# A nanobody against an Hpt domain from Flammeovirgaceae

The target is an Hpt domain-containing protein from Flammeovirgaceae, and the sequence used here may be just one domain of it. The site is a largely helical surface where a hydrophobic patch lies beside polar and charged side chains.

Target sequence: MAISTYPMDFSFTDTLFEGDKEGYIDFLSISIDEFESDFPKLKVALEDKDSDLFSAVKHKFSTRLHTFNLDTLERFMADVGANYKEDVNSVDPTMAWAELERHLRNILDTLNEKLSEIKNN

Starting nanobody: QVQLQESGGGLVQAGGSLRLSCAASGSISNILLLGWYRQAPGKQRELVAAIILDDFITYANSVKGRFTISRDNAANTVYLQMNSLKPEDTAVYYCNVQLLVSPRGADEYWGQGTQVTVSS

Folding the sequences together gives this model.
Amino acid sequence: MAISTYPMDFSFTDTLFEGDKEGYIDFLSISIDEFESDFPKLKVALEDKDSDLFSAVKHKFSTRLHTFNLDTLERFMADVGANYKEDVNSVDPTMAWAELERHLRNILDTLNEKLSEIKNN
Amino acid sequence: QVQLQESGGGLVQAGGSLRLSCAASGSISNILLLGWYRQAPGKQRELVAAIILDDFITYANSVKGRFTISRDNAANTVYLQMNSLKPEDTAVYYCNVQLLVSPRGADEYWGQGTQVTVSS
């Protein structure tokens, strides 16, 4: 049995979907799709020095990050966004994306693991 | 702090339609849940429809295909369109808002409820 060490907290969603296994499966599946398709737009925003796009993608995910208690990622995105808004050259896009991609990979792995657990119960 | 005011309830014949509205006073952001519950006499309160995490919509199985939840962010209002109403939909309908707070937790707000009565 593999145990994820990434600090993603499912307590709110476990409560919200209590008694609704099919709804929870749908929610997790849609969340995985959104992280796969939309979160990488942060890479485009960093490469293009597009502060508005960065802020828009950050805003789209903010409630998700809060719900899953992903405080470290949320703080990192807030710091990058603030620096980027002040001066687009103050952020190294390669280093920023490397950190964001590490989080994305962990989030997707953890979501897929949770989805498998819900399907097997 | 948020105050919720429901409207749109009433008496309707089976097969009919009603539209419930819930107007929120105050700022709502970081929405965990925005939706509708109902409670029939002698029964436990049950979720009817909700918008979860600002954009995921879910419905109770008993209302799928008949009820539609929506919201108007400019008017700070959430709606429940109820079509093909059945006598078993008779209940007091409550608006519910749950807002995420720092560092962890949720504040929960309820309206006073609006009666929906579906006659056969």

Residues are numbered sequentially along each chain, without an antibody numbering scheme. At the start, the nanobody's CDR1 and CDR2 loops cover the target's Phe12, Leu16, Phe17 and Phe27, while CDR3 lies against its Phe12, His66 and Thr67. Nothing here is measured: the structures are predictions, and each change in binding reflects how a computer model judges that variant's interface. Each round mutates the running best and is compared with it.

## The hydrophobic patch

Round 1 makes L33V in CDR1, which is expected to hurt binding. The binder's Leu33 rests against the target's Leu16, and with valine there the complex can no longer be modelled with confidence. Valine is shorter and branches next to the backbone, so it may be unable to reproduce the fit between the two leucines. The starting design remains the running best.

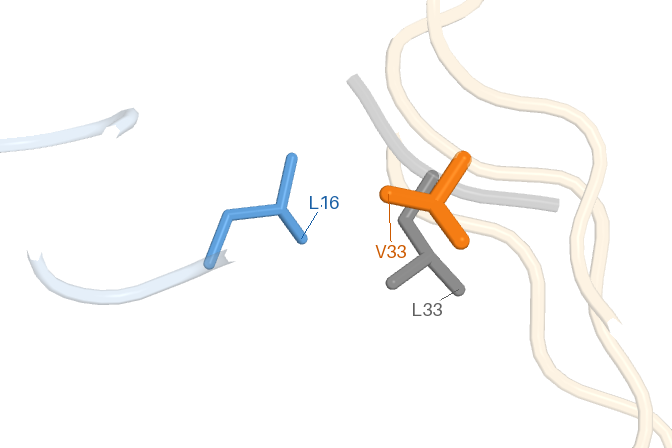
L33V beside the target's Leu16, with the old side chain in gray, the new one in orange and target residues in blue. These views use one predicted model apiece and draw its polar contacts as dashes; the text goes by what most predictions agree on, which may be fewer bonds.

In round 2, the CDR2 mutation F56V is computed to be favorable. The binder's Phe56 lies across the target's Phe17, Asp26, Phe27 and Ile30. Valine gives up Ile30, keeps the others and meets the target's Gly23, and the whole nanobody shifts. Its Leu32 leaves the target's Phe12 and Leu16 for Thr63, and its Leu100 also leaves Phe12. The binder's Asn30 gains a hydrogen bond to the target's His59, and its Ile52 reaches Phe27. A compact hydrophobic group apparently lets the loops settle into an arrangement that the ring does not permit. F56V is carried forward.

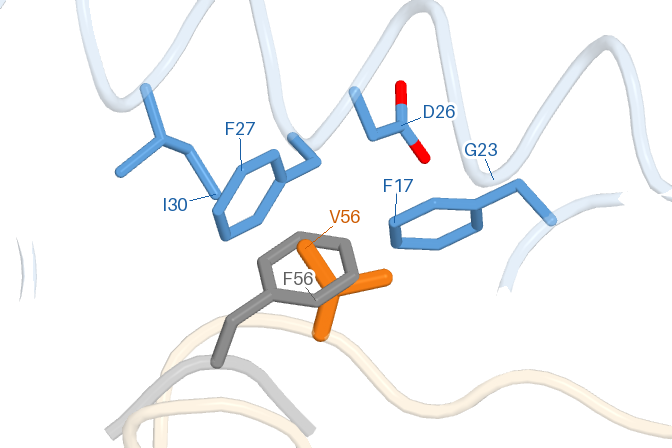
F56V among the target's Phe17, Gly23, Asp26, Phe27 and Ile30.

Round 3 combines L53Y and T58N in CDR2 with G105Q in CDR3, and the set is expected to hurt considerably. Tyrosine keeps the contacts of the binder's Leu53 with the target's Phe27, Thr63 and Arg64, and adds a hydrogen bond to Thr67. The binder's Thr58, however, leans on the target's Phe17 and hydrogen-bonds to Asp20, whereas asparagine only grazes them. Binder position 105 hardly meets the target in either form. The binder's Ile52 also loses the target's Leu16 and Phe17. Loosened packing around Phe17 may outweigh the new bond, though no single mutation can be blamed. None is kept.

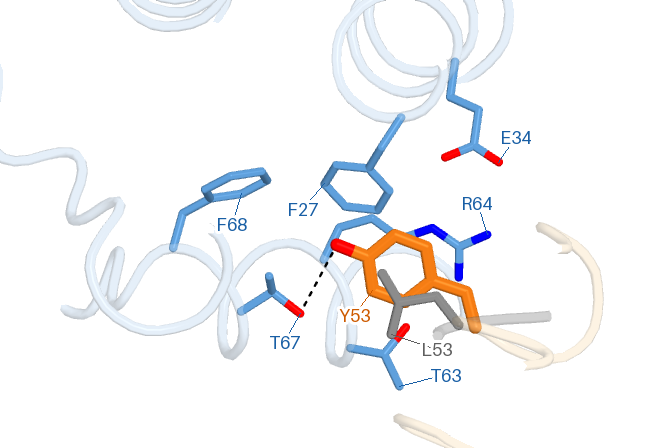
L53Y with the target's Phe27, Glu34, Thr63, Arg64, Thr67 and Phe68.

Three CDR2 mutations, L53S, D55G and Y59L, make up round 4 and are computed to be strongly unfavorable. No reliable binding arrangement emerges. Serine removes most of the hydrophobic bulk that the binder's Leu53 sets against the target's Phe27, Thr63 and Arg64. Glycine removes the salt bridge from the binder's Asp55 to that same arginine, while the replaced Tyr59 only brushes the target's Asp20. The first two losses look the more serious, but their effects are not separated. The running best is unchanged.

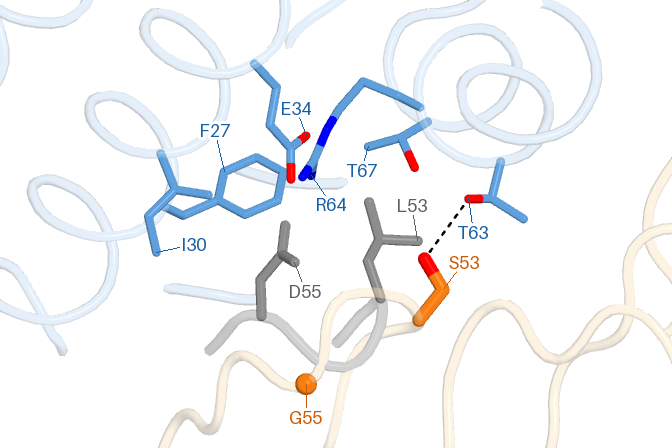
L53S and D55G near the target's Phe27, Ile30, Glu34, Thr63, Arg64 and Thr67.

## Where CDR3 and CDR1 meet the helices

Round 5 introduces Q98R in CDR3, and it is expected to hurt badly. The binder's Gln98 makes only slight contact with the target's Phe12, yet with arginine the model finds no dependable placement for the nanobody. So faint a contact does not explain the result. One possibility is that a long, charged side chain is hard to accommodate near the hydrophobic patch. Glutamine stays.

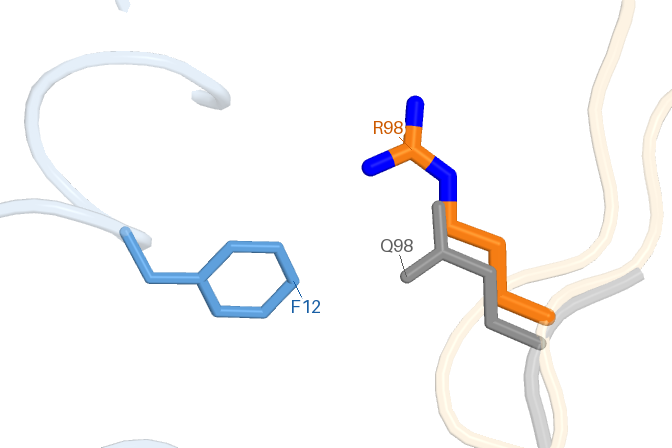
Q98R next to the target's Phe12.

R104G, also in CDR3, is computed to be favorable in round 6. In the shifted complex, the binder's Arg104 forms a salt bridge with the target's Asp71. Glycine gives this up and merely skirts the target's His66, Asp71 and Glu74, so the contacts offer no direct reason for the gain. An exposed salt bridge often earns little, because water competes for both charges and a flexible side chain must be held still. Shedding the arginine may let the loop sit more easily. R104G joins the running best.

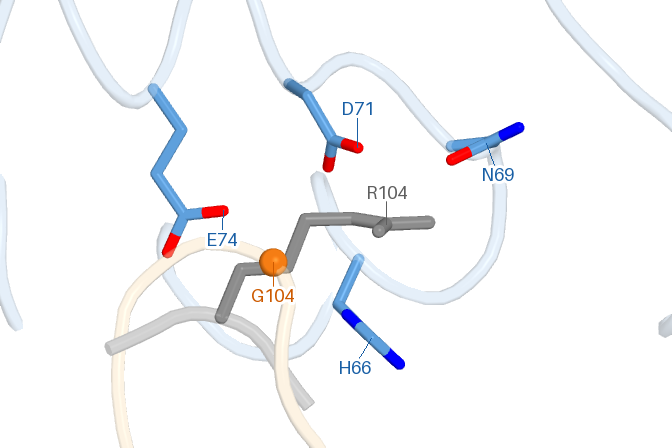
R104G near the target's His66, Asn69, Asp71 and Glu74.

Round 7 tries L32F in CDR1, which is expected to hurt a great deal. The binder's Leu32 sits against the target's Thr63 and His66. Phenylalanine keeps Thr63 but trades His66 for Phe12 and Thr67. Other binder residues suffer too: Asn30 loses its hydrogen bond to the target's His59, Ile52 loses Phe27, and Leu53 loses Thr67. The rigid ring seems to find its own contacts by displacing its neighbors, and leucine is retained.

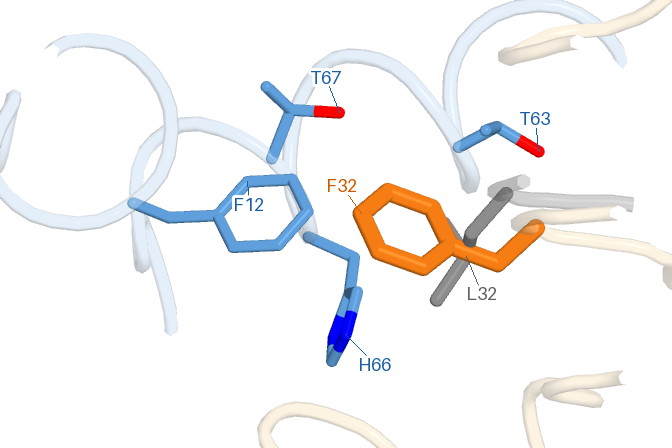
L32F with the target's Phe12, Thr63, His66 and Thr67.

The CDR1 mutation N30G, in round 8, is computed to be unfavorable. The binder's Asn30 hydrogen-bonds to the target's His59, while glycine makes only a glancing contact with Thr63. The cost may come from losing a polar side chain at this edge, or from the extra freedom that glycine gives the loop. The running best keeps Asn30.

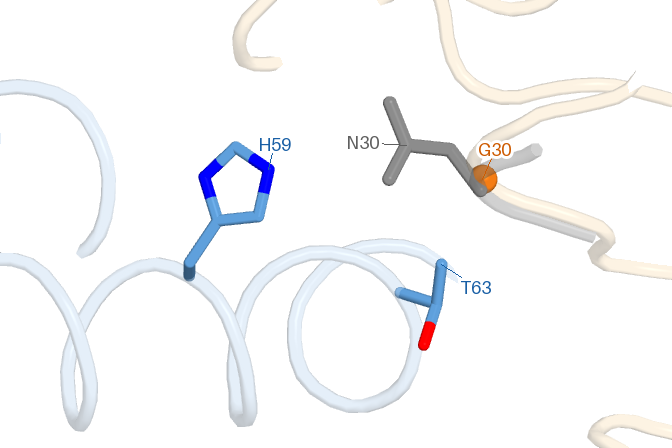
N30G beside the target's His59 and Thr63.

In round 9, G104T is expected to make little difference. The binder's Gly104 lies loosely by the target's His66, Asp71 and Glu74, and threonine just brushes His66. The binder's Leu53 slips off the target's Thr67 without evident cost. Since a small side chain does about as well as none, the earlier gain probably owes more to removing arginine than to any special property of glycine. Gly104 remains.

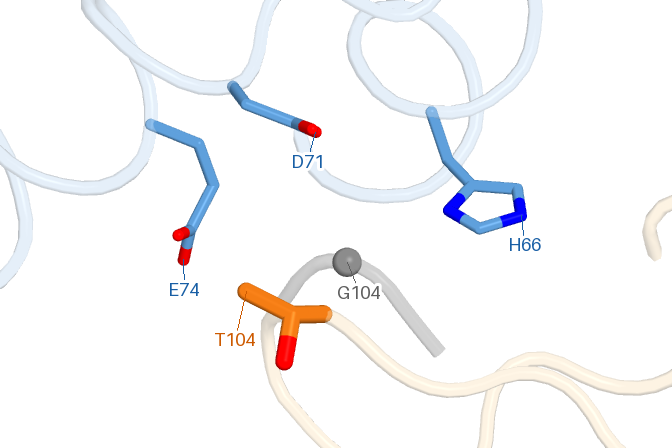
G104T near the target's His66, Asp71 and Glu74.

## The CDR1 and CDR2 core and its rim

Round 10 tests L33F, which is computed to be highly unfavorable. In place of the contact between the binder's Leu33 and the target's Leu16, the model gives no trustworthy complex. Both a smaller and a larger hydrophobic residue have now fared worse than leucine, suggesting that this position depends on shape as well as hydrophobicity. Leu33 stays.

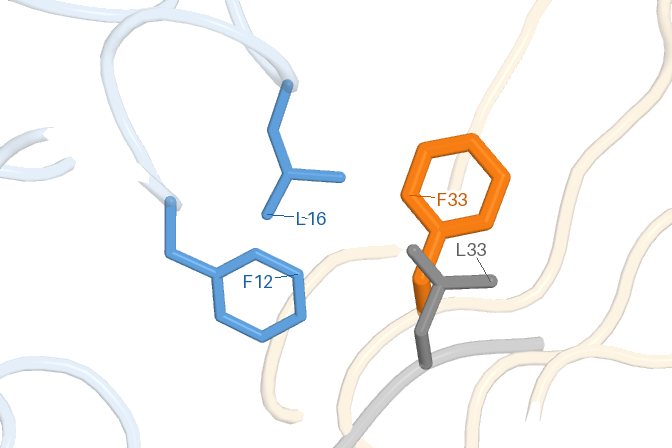
L33F by the target's Phe12 and Leu16.

I52V, the CDR2 mutation of round 11, is expected to help. The binder's Ile52 nestles among the target's Leu16, Phe17 and Phe27, and valine touches the same residues. The contacts therefore do not explain the improvement. Valine keeps isoleucine's branching with one carbon fewer, which may relieve slight crowding in the patch. I52V is carried forward.

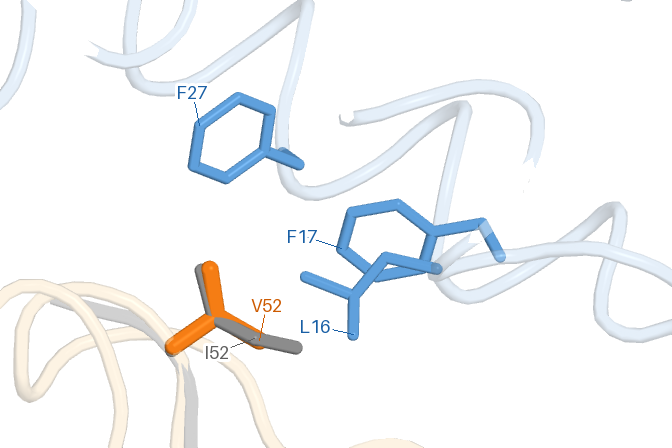
I52V against the target's Leu16, Phe17 and Phe27.

Round 12 brings together N30D, D55E and P103I, one in each CDR, and the combination is computed to be favorable. The binder's Asn30 by now only grazes the target's Thr63, and aspartate restores the hydrogen bond to His59. The binder's Asp55 pairs with the target's Arg64 and touches Ile30, but sits close to the like-charged Glu34. The longer glutamate keeps the salt bridge while leaving both Ile30 and Glu34 behind.

In CDR3, the binder's Pro103 contacts the target's Glu74, and isoleucine extends this to Asp71 and Arg75, presumably lying along their carbon stems. Each change is chemically plausible, but this round cannot divide the credit. All three enter the running best.

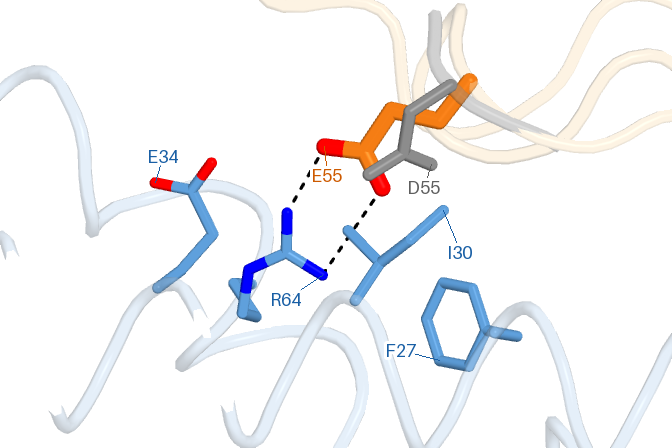
D55E with the target's Phe27, Ile30, Glu34 and Arg64.

Round 13 reverses one of them with D30N, which is computed to be roughly neutral. The binder's Asp30 hydrogen-bonds to the target's His59, whereas asparagine only lightly meets His59 and Thr63. That bond thus seems to add little, and the preceding gain more likely comes from D55E, P103I or both. It also suggests that glycine's cost at binder position 30 involves more than a lost bond, perhaps loop flexibility. Asp30 is kept.

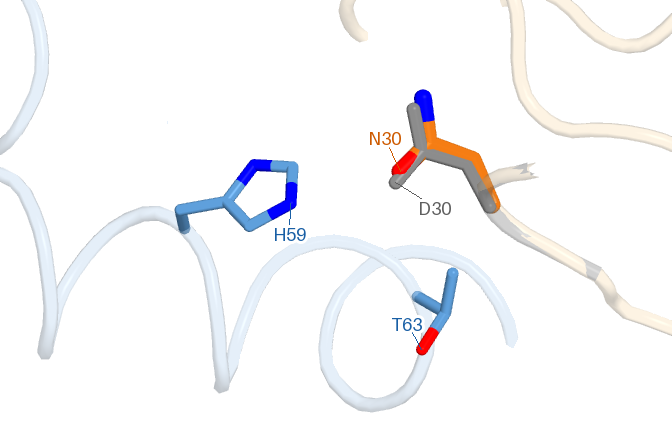
D30N beside the target's His59 and Thr63.

With Y59D in round 14, predicted binding is essentially unchanged. The binder's Tyr59 lies at the margin of CDR2, hardly in contact with the target's Asp20. Aspartate puts a second negative charge nearby, yet no clear penalty follows, perhaps because water screens the pair at this edge. The running best retains tyrosine.

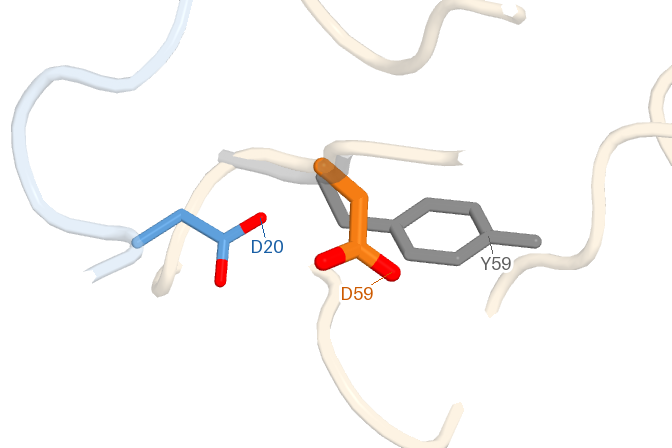
Y59D near the target's Asp20.

Round 15 joins D30W and I31Y in CDR1 with T58P in CDR2, and together they are expected to hurt severely. The nanobody cannot be placed with any certainty. Large aromatic rings replace the binder's Asp30, bonded to the target's His59, and Ile31, which skims Thr63. Proline removes the hydroxyl of the binder's Thr58, a residue that bonds to the target's Asp20 and rests on Phe17, and it also constrains the backbone. Any of these could be responsible, and all are dropped.

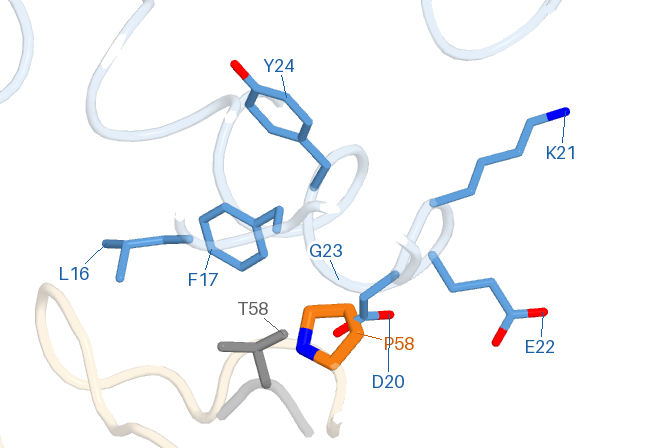
T58P, with the variant laid onto the earlier design's pose, near the target's Leu16, Phe17, Asp20 and Gly23.

## The loop flanks and the His66 surface

In round 16, the CDR1 mutation I28L is expected neither to help nor to hurt. Neither isoleucine nor leucine holds a lasting contact with the target. A conservative exchange away from the interface has little to act on, and the binder keeps Ile28.

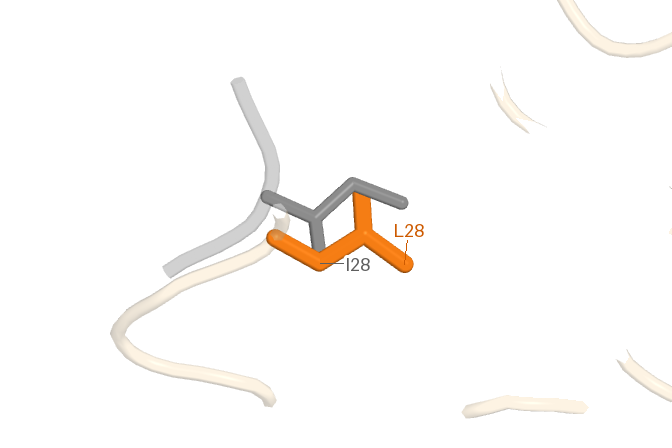
I28L, with no target residue close enough to be drawn.

V56I, Y59W and G104Y, combined in round 17, are computed to be unfavorable. The binder's Val56 touches the target's Phe17, Gly23, Asp26 and Phe27, but the larger isoleucine keeps only Asp26 and Phe27. Tryptophan at binder position 59 stays as marginal as tyrosine. The new Tyr104 reaches the target's Arg75, while the neighboring Ile103 loses Asp71, and the binder's Thr58 picks up the target's Leu16. The result fits a preference for compact residues at binder positions 56 and 104, without isolating either. The running best stands.

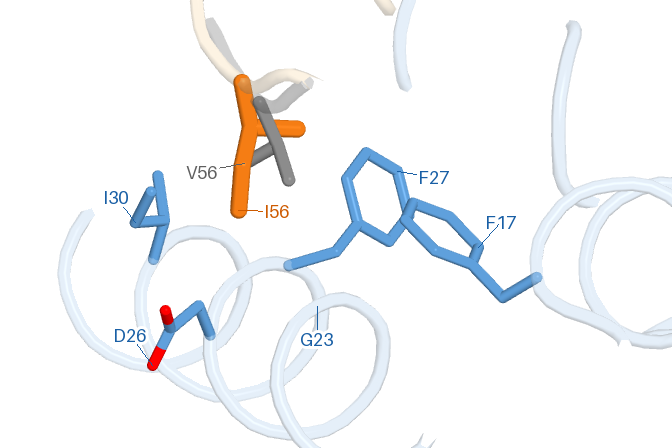
V56I among the target's Phe17, Gly23, Asp26, Phe27 and Ile30.

Round 18 makes L100S in CDR3, which is expected to hurt. The binder's Leu100 covers the target's Ser62, Thr63 and His66. Serine loses Ser62 and hydrogen-bonds to His66, and the binder's Glu55 comes to touch the target's Ile30. The new bond apparently cannot repay the loss of leucine's broad nonpolar surface, even on a polar stretch of helix. Leucine is retained.

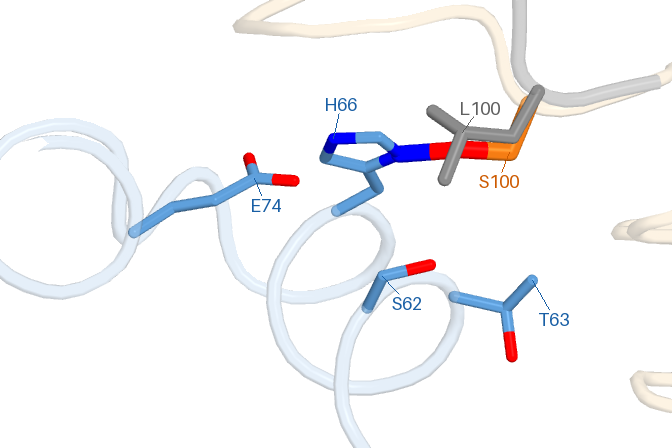
L100S with the target's Ser62, Thr63, His66 and Glu74.

## The assembled interface

The best design overall is the one from round 12. It carries N30D, I52V, D55E, F56V, P103I and R104G, and is predicted to bind far better than the starting nanobody, with a confidently modelled interface.

Final nanobody: QVQLQESGGGLVQAGGSLRLSCAASGSISDILLLGWYRQAPGKQRELVAAIVLDEVITYANSVKGRFTISRDNAANTVYLQMNSLKPEDTAVYYCNVQLLVSIGGADEYWGQGTQVTVSS

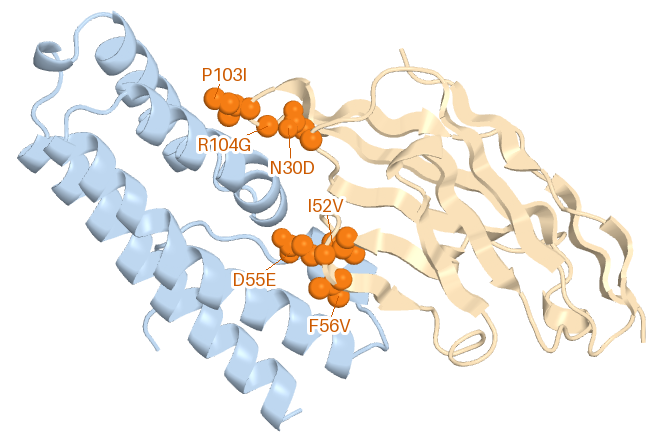
The whole final complex, with the target in pale blue, the binder in pale orange and side chains that differ from the start as orange spheres.

The predictions favor closely fitted aliphatic side chains over the target's Leu16, Phe17 and Phe27. In the binder, this means leucine at 33 and compact valines at 52 and 56, supported by Leu53 and the framework's Leu47. Along the target's Ser62, Thr63 and His66, they favor the binder's Leu32 and Leu100.

At the rim, the favored design pairs its Glu55 with the target's Arg64 and lays Ile103 over Asp71, Glu74 and Arg75, though neither is tested alone. Its Thr58 and framework Lys64 engage the target's Asp20, and framework Asn61 bonds to the backbone of Gly19. Binder position 30 accepts aspartate or asparagine, 104 suits glycine or threonine, and 28 and 59 tolerate the single substitutions tried.

The predictions disfavor phenylalanine at binder positions 32, 33 and 56, valine at 33, glycine at 30, serine at 100, and arginine at 98 or 104. On this surface, they generally reward the fit of a modest hydrophobic side chain more than added bulk or an extra polar bond.